Designing a minibinder against a DUF2564 family protein

The target is a DUF2564 family protein from Paenibacillus sedimenti.

Target sequence: MTHQDSSWQSQNPVSSAQNSVDNVHNAVSHAMTHPTPQTIQEAQNAITQAERAIAQAKAHHDQPAVQQAQDSLNQEKSRLQSIQ

Starting binder sequence: SEENLEEVYVYVFNNHYEELKREGVFKDREEAERFARINIYPAARFYLRKEGMASLEELLRSPRGRELLRLIELEFVSSARGLLRYKLRQRLQ

This is the structural model for those sequences.
Amino acid sequence: MTHQDSSWQSQNPVSSAQNSVDNVHNAVSHAMTHPTPQTIQEAQNAITQAERAIAQAKAHHDQPAVQQAQDSLNQEKSRLQSIQ
Amino acid sequence: SEENLEEVYVYVFNNHYEELKREGVFKDREEAERFARINIYPAARFYLRKEGMASLEELLRSPRGRELLRLIELEFVSSARGLLRYKLRQRLQ
């Protein structure tokens, strides 16, 4: 464990929401390339997790970055729908 | 800027549209543009977010920018070919 100042890197709910949306992008891209019931379900699971992370981020009053994450998530949901 | 993302969109789409049409992925340009809008812009935003709002010209000048463009192009093409496989699988069942 480092003693460098890393508290800002690990404690930001907005950063957690952004990372969750990045995970959605990767899962949806995988499902688009290999569209099976399993890959589609994994993308849906990632979407659910990102929705929870965004809800938690909204509790902290950082609305512009949280809204950007919500917009990105909505775009990824539309991408997944194109193969359902 | 949105103008820079649009430049990237046009570049990626025009580089691959004829090939994907010949493969039977899209029957016409209208279908291809609907698919491309929901696939190229998210990929571009994903890969380019740390590069700021670099223009297409700036991206093409550097090895890093060209690599990012290649990744965006690969994602678009792979997704388009995946859609074709999905459609064919549904018709065979």

All structures and outcomes here are computed predictions, plausible but untested by experiment.

The starting design is our initial baseline, and the first mutant makes two substitutions in its second helix, Arg45Tyr and Phe46Ser. Arg45 hydrogen-bonds to target Gln75, while Phe46 rests against target Asp22 and His25. Predicted affinity falls sharply, and no reliable complex emerges. Serine cannot cover the surface that a phenyl ring does, although losing the arginine may matter too.

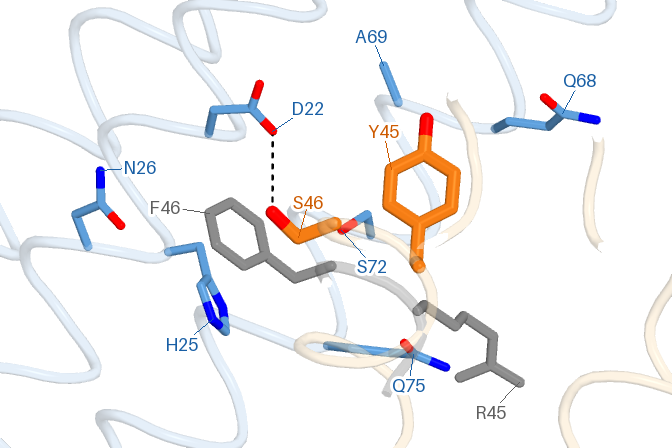
Arg45Tyr and Phe46Ser near target Asp22, His25 and Gln75, with old side chains gray, new ones orange and target residues blue. Throughout, dashed lines are the polar contacts of just the one model drawn; the text goes by what most predictions agree on, which may be fewer bonds.

Gly82Lys and Arg85Gly alter the binder's fourth helix. Gly82 grazes target Met32, Thr33 and Pro35, and Arg85 hydrogen-bonds to that threonine's backbone. The pair is predicted to be strongly deleterious, leaving the binding mode uncertain. Lysine may crowd a tight space, while glycine at 85 removes the bonding side chain.

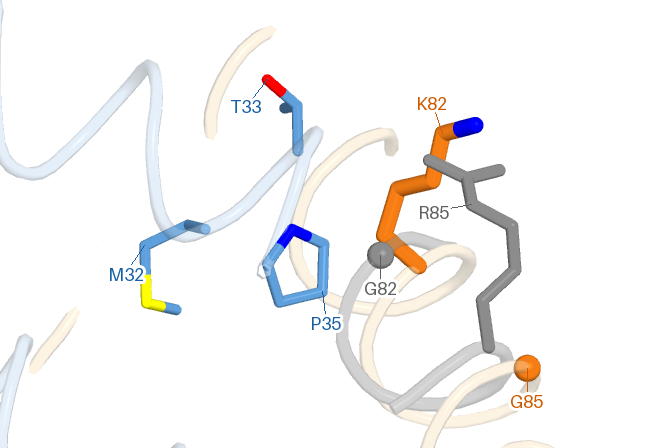
Gly82Lys and Arg85Gly beside target Met32, Thr33 and Pro35.

Next come Asn39Glu, Phe46Tyr and Ser79Pro. Asn39 hydrogen-bonds to target Arg79, Phe46 covers target Asp22 and His25, and Ser79 touches target Met32. Predicted affinity falls. The new contacts cannot be assigned, but proline is a suspect because it interrupts helical backbone hydrogen bonding.

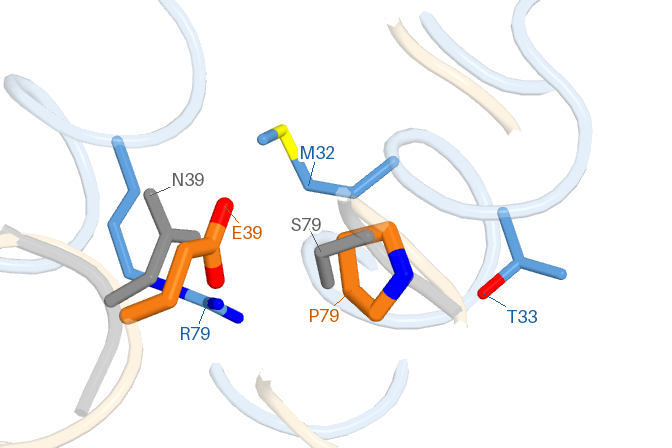
Asn39Glu and Ser79Pro, overlaid on the baseline pose, with target Met32 and Arg79.

Asn4Asp and Ala54Leu change residues without stable target contacts, while the accompanying Ser78Glu replaces a serine lying against target Thr33. This mutant is predicted to be neutral and is not kept. Glu78 only brushes target Met32 and Thr33, and binder Glu75 gains packing against target His25, so small changes may cancel.

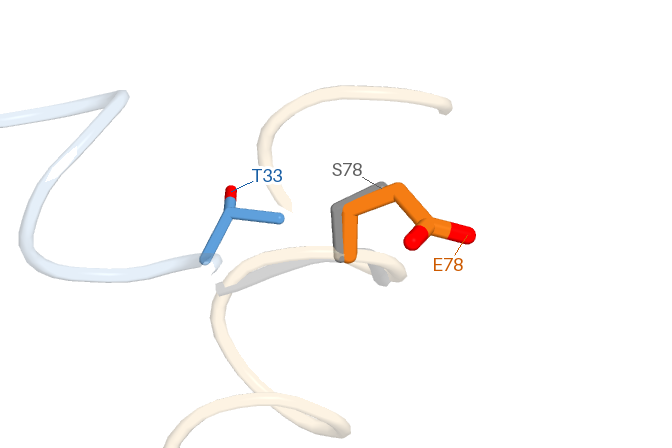
Ser78Glu beside target Thr33.

Phe46Gly and Arg85Thr replace the ring over target Asp22 and His25 and the arginine bonded to target Thr33. There is a large fall in predicted affinity, with no dependable docking. Both replacements are probably too short to reach the old partners.

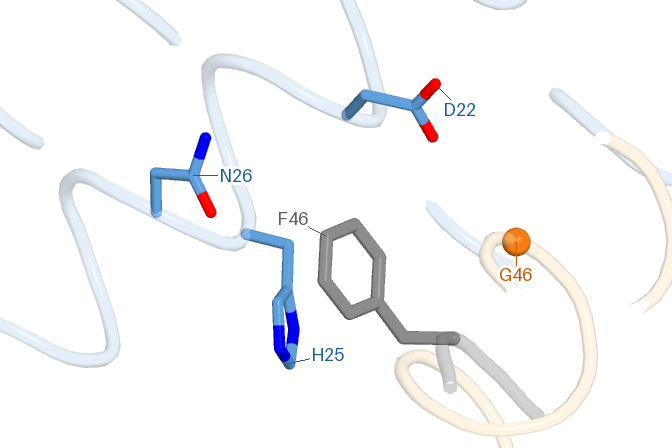
Phe46Gly with target Asp22, His25 and Asn26.

Arg49Val and Glu75Leu act on a salt bridge to target Asp22 and hydrogen bonds to target His25 and Ser29, respectively. Predicted affinity drops steeply, and the binder's placement becomes uncertain. A likely reason is that hydrocarbon side chains can supply neither interaction.

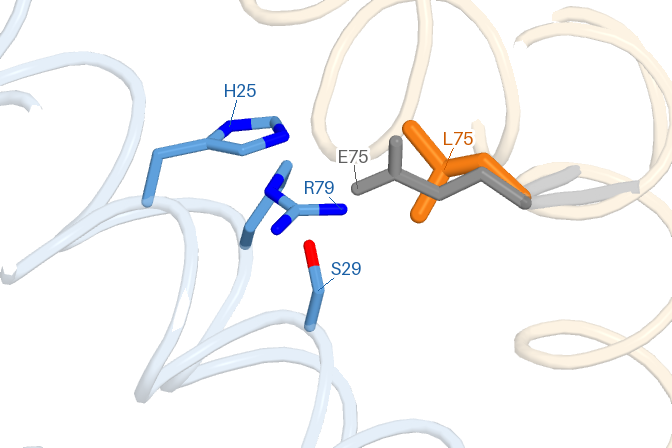
Glu75Leu, overlaid on the baseline pose, with target His25, Ser29 and Arg79.

Ser78Glu returns with Glu2Asp and Leu74Arg. Of the original residues, only Ser78 steadily touches the target, at Thr33. Predicted affinity holds about level, and the baseline stays. Glu78 again skims target Met32 and Thr33 while the other two remain unengaged, suggesting tolerant positions.

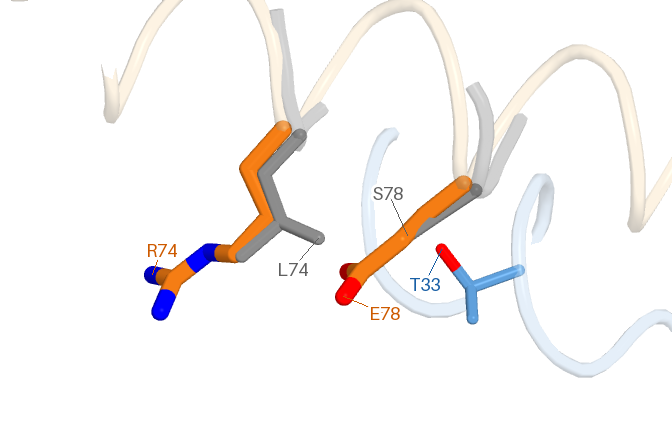
Ser78Glu and Leu74Arg with target Thr33.

Another mutant combines Phe46Asn, Gly82Met and Arg89Val. Phe46 meets target Asp22 and His25, Gly82 lies near target Met32, Thr33 and Pro35, and Arg89 hydrogen-bonds to that proline's backbone. The set is predicted to be highly deleterious. Without a trustworthy complex, lost ring packing, crowding and a missing hydrogen bond all remain possible causes.

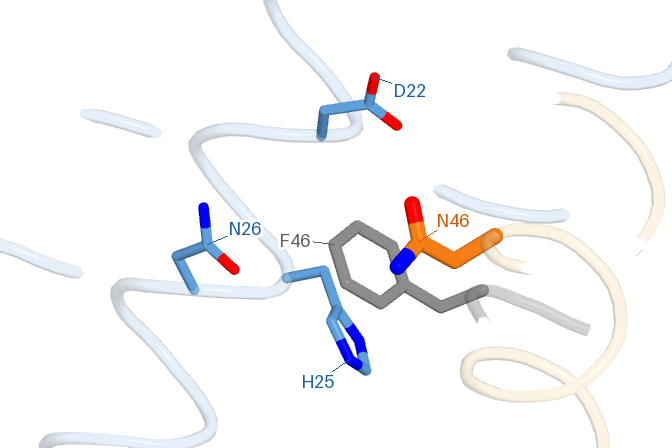
Phe46Asn with target Asp22, His25 and Asn26.

Phe46Ala and Tyr86Met exchange two aromatic residues. Phe46 lies on target Asp22 and His25; Tyr86 lies on target Pro35 and Ile83 and hydrogen-bonds to the latter's backbone. Predicted affinity falls a long way, and no clear binding mode remains. Every mutant so far that alters Phe46 fares poorly, which implicates its ring without isolating it.

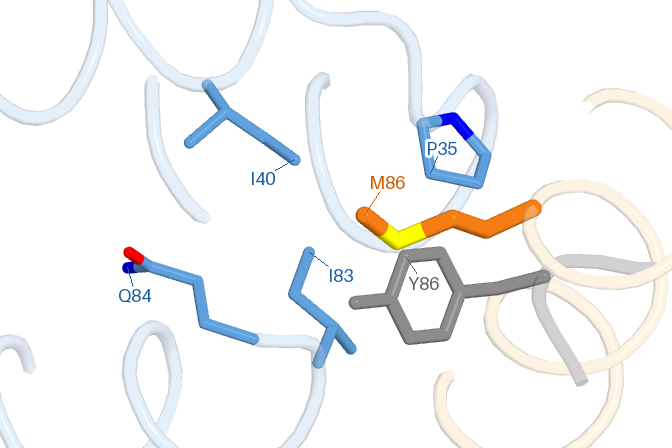
Tyr86Met with target Pro35, Ile40 and Ile83.

In the second helix, Phe35Tyr and Ile38Arg change residues that lean on target Met32 and Arg79, respectively. The predicted effect is neutral, so neither is retained. Tyr35 preserves the methionine contact, and Arg38 hydrogen-bonds to target Ser78, perhaps offsetting the lost packing.

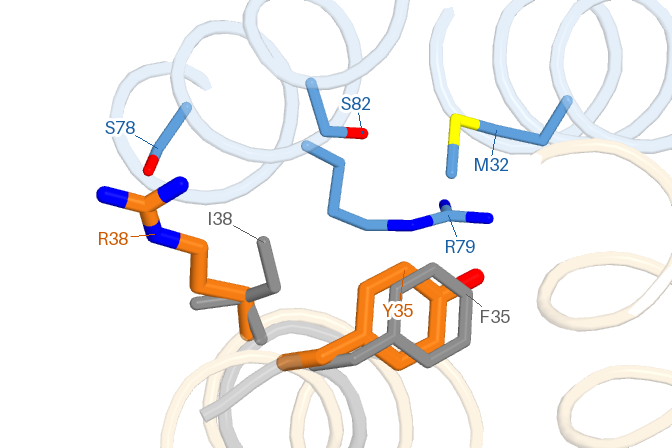
Phe35Tyr and Ile38Arg with target Met32, Ser78 and Arg79.

Now consider Ile38Leu, Ser78Gln and Tyr86Leu. Ile38 contacts target Arg79, Ser78 contacts target Thr33, and Tyr86 engages target Pro35 and Ile83. Predicted affinity rises sharply, and this mutant becomes the baseline. Leu86 keeps both packing partners without the hydrogen bond, while Leu38 and Gln78 touch the target only lightly. Binder Glu75 gains packing against target His25, and binder Ser79 eases off target Met32. Leucine may suit the nonpolar patch better than tyrosine, but the contacts do not clearly explain so large a gain.

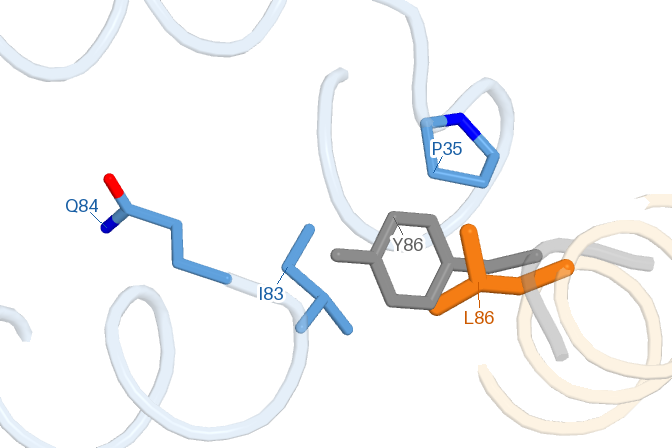
Tyr86Leu with target Pro35, Ile83 and Gln84.

Leu38Thr and Ser79Pro follow. Leu38 grazes target Ser78, Arg79 and Ser82, and binder Ser79 grazes target Met32, Thr33 and Arg79. Together they are predicted to be strongly deleterious. Thr38 settles against target Arg79, Pro79 meets target Met32, and binder Lys50 forms a salt bridge with target Asp22. However, binder Asn39, Glu75 and Leu86 lose packing against target Arg79, His25 and Ile83, respectively. Proline may distort the fourth helix and shift the interface.

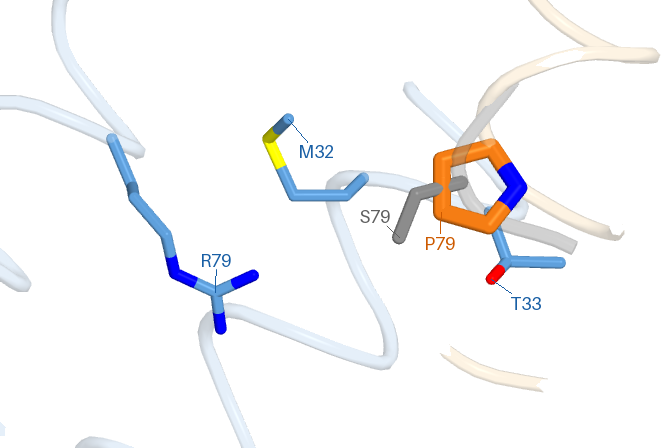
Ser79Pro with target Met32, Thr33 and Arg79.

Asn39Ser and Glu75Ile replace the hydrogen-bond partners of target Arg79 and of target His25 and Ser29. Predicted affinity falls heavily, with no convincing arrangement of the chains. Serine may be too short, and isoleucine's side chain cannot hydrogen-bond.

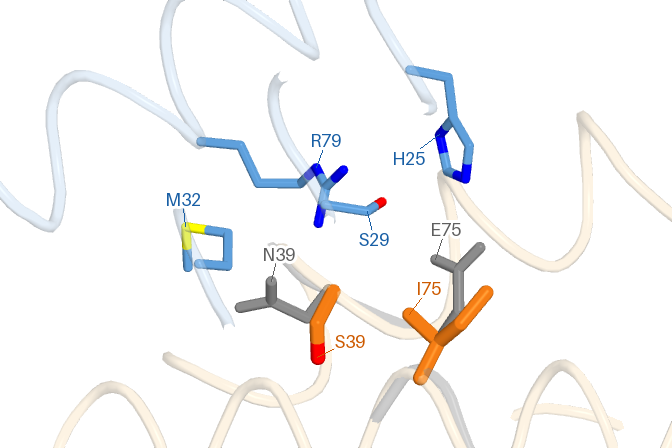
Asn39Ser and Glu75Ile, overlaid on the baseline pose, with target His25, Ser29 and Arg79.

Phe35Leu and Asn39Glu alter the contacts with target Met32 and Arg79. The prediction is strongly deleterious, and the docking is unresolved. Although glutamate could pair with arginine, both mutants carrying it at 39 lose ground, so geometry may outweigh charge. Losing the ring at 35 could also contribute.

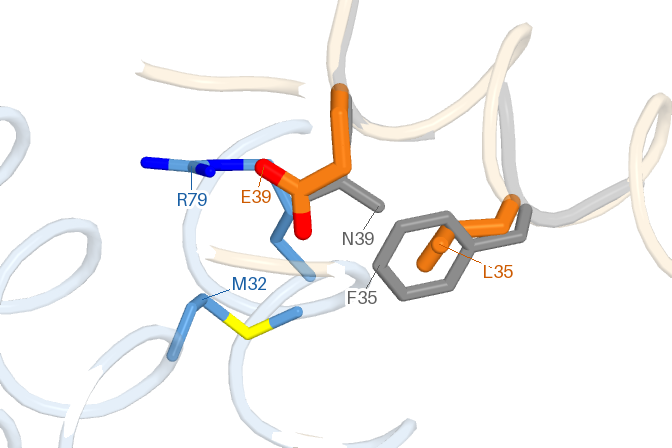
Phe35Leu and Asn39Glu, overlaid on the baseline pose, with target Met32 and Arg79.

Tyr41Ile and Pro42Ala change neighbors in the second helix. Tyr41 has no stable target contact, and Pro42 sits against target Arg79. The pair is predicted to be beneficial and joins the baseline. Ala42 keeps that contact, Ile41 reaches target Gln75, and binder Leu38 gains a backbone hydrogen bond to target Gln75 and packing against target Ser78. Removing proline may regularize the helix, or isoleucine may let it sit closer.

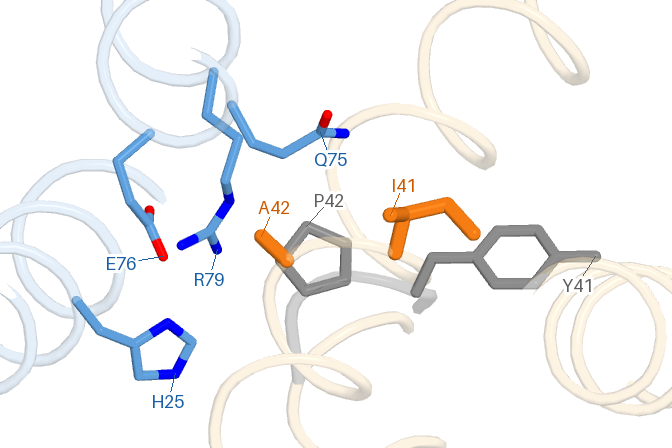
Tyr41Ile and Pro42Ala with target Gln75, Glu76 and Arg79.

Arg45Lys, Glu75Arg and Gly82Val come together. Arg45 now rests on target Ser72, Glu75 bonds to target His25 and Ser29, and Gly82 skims target Met32, Thr33 and Pro35. Predicted affinity plunges, leaving no reliable contacts to inspect. Charge reversal near target Arg79 and crowding at binder position 82 are plausible causes.

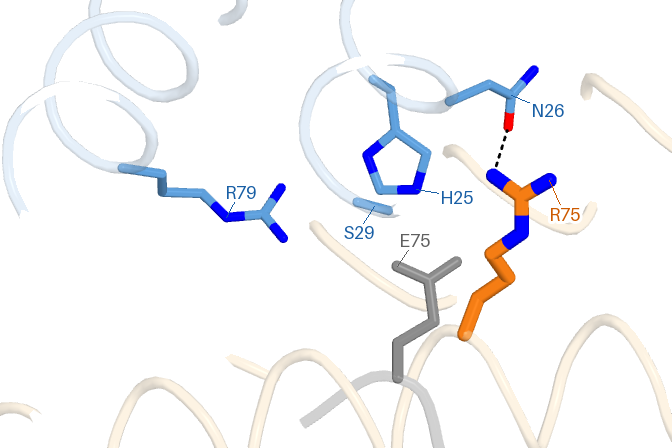
Glu75Arg with target His25, Ser29 and Arg79.

Phe35Tyr, Arg49Asn and Arg85Lys affect packing with target Met32, the salt bridge to target Asp22 and the hydrogen bond to target Thr33. This combination is predicted to be highly deleterious. Tyr35 keeps its contact, but Asn49 disengages, Lys85 merely brushes the threonine, and binder Leu38 loses packing against target Ser78. Since Phe35Tyr appears in an earlier neutral mutant, the lost arginines are the likelier cause.

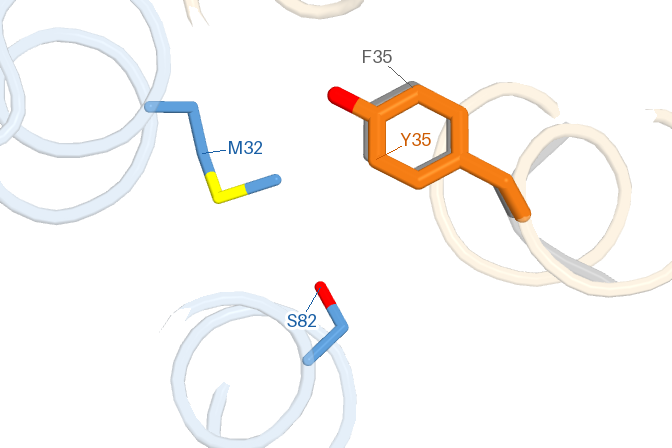
Phe35Tyr with target Met32 and Ser82.

Leu68Ala and Leu83Phe lie in the fourth helix, where Leu68 has no lasting target contact and Leu83 lightly touches target Met32. Predicted affinity rises, and both are kept. Ala68 remains unengaged, while Phe83 grazes target Met32, Ser82 and Ile83. The ring may fill out the interface edge, though such light contacts explain little.

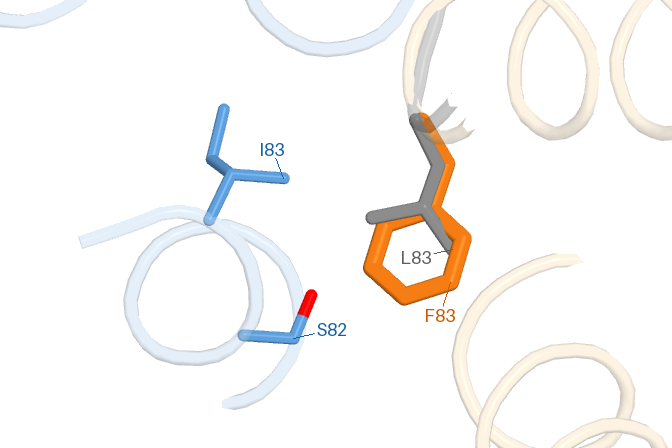
Leu83Phe with target Ser82 and Ile83.

This mutant is the best design overall, with predicted affinity far above the start. It carries Ile38Leu, Tyr41Ile, Pro42Ala, Leu68Ala, Ser78Gln, Leu83Phe and Tyr86Leu.

Final binder sequence: SEENLEEVYVYVFNNHYEELKREGVFKDREEAERFARLNIIAAARFYLRKEGMASLEELLRSPRGREALRLIELEFVQSARGFLRLKLRQRLQ

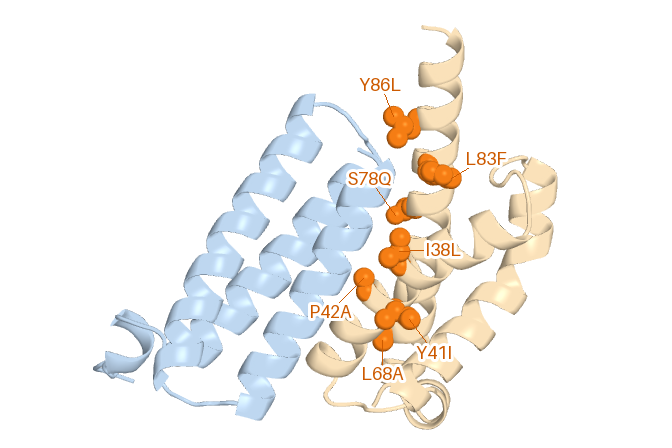
The final complex, with the target pale blue, the binder pale orange and side chains that differ from the start as orange spheres.

The predictions favor a binder that engages this target through two helices, though every preference is inferred from combined substitutions. On the second helix, they favor an aromatic residue at 35 against target Met32, asparagine at 39 for target Arg79, phenylalanine at 46 over target Asp22 and His25, and arginine at 49 for that aspartate, which binder Lys50 also pairs with in the final model. Leu38, Ile41 and a small Ala42 fit along target Gln75, Ser78 and Arg79, with binder Arg45 on target Ser72.

On the fourth helix, they favor glutamate at 75 for target His25 and Ser29, arginines at 85 and 89 to reach the target backbone at Thr33 and Pro35, leucine at 86 against target Pro35 and Ile83, and possibly phenylalanine at 83. They disfavor proline at binder position 79, bulk in place of Gly82, shrinking Phe46, and replacing the polar anchors with side chains that are shorter, nonpolar or oppositely charged.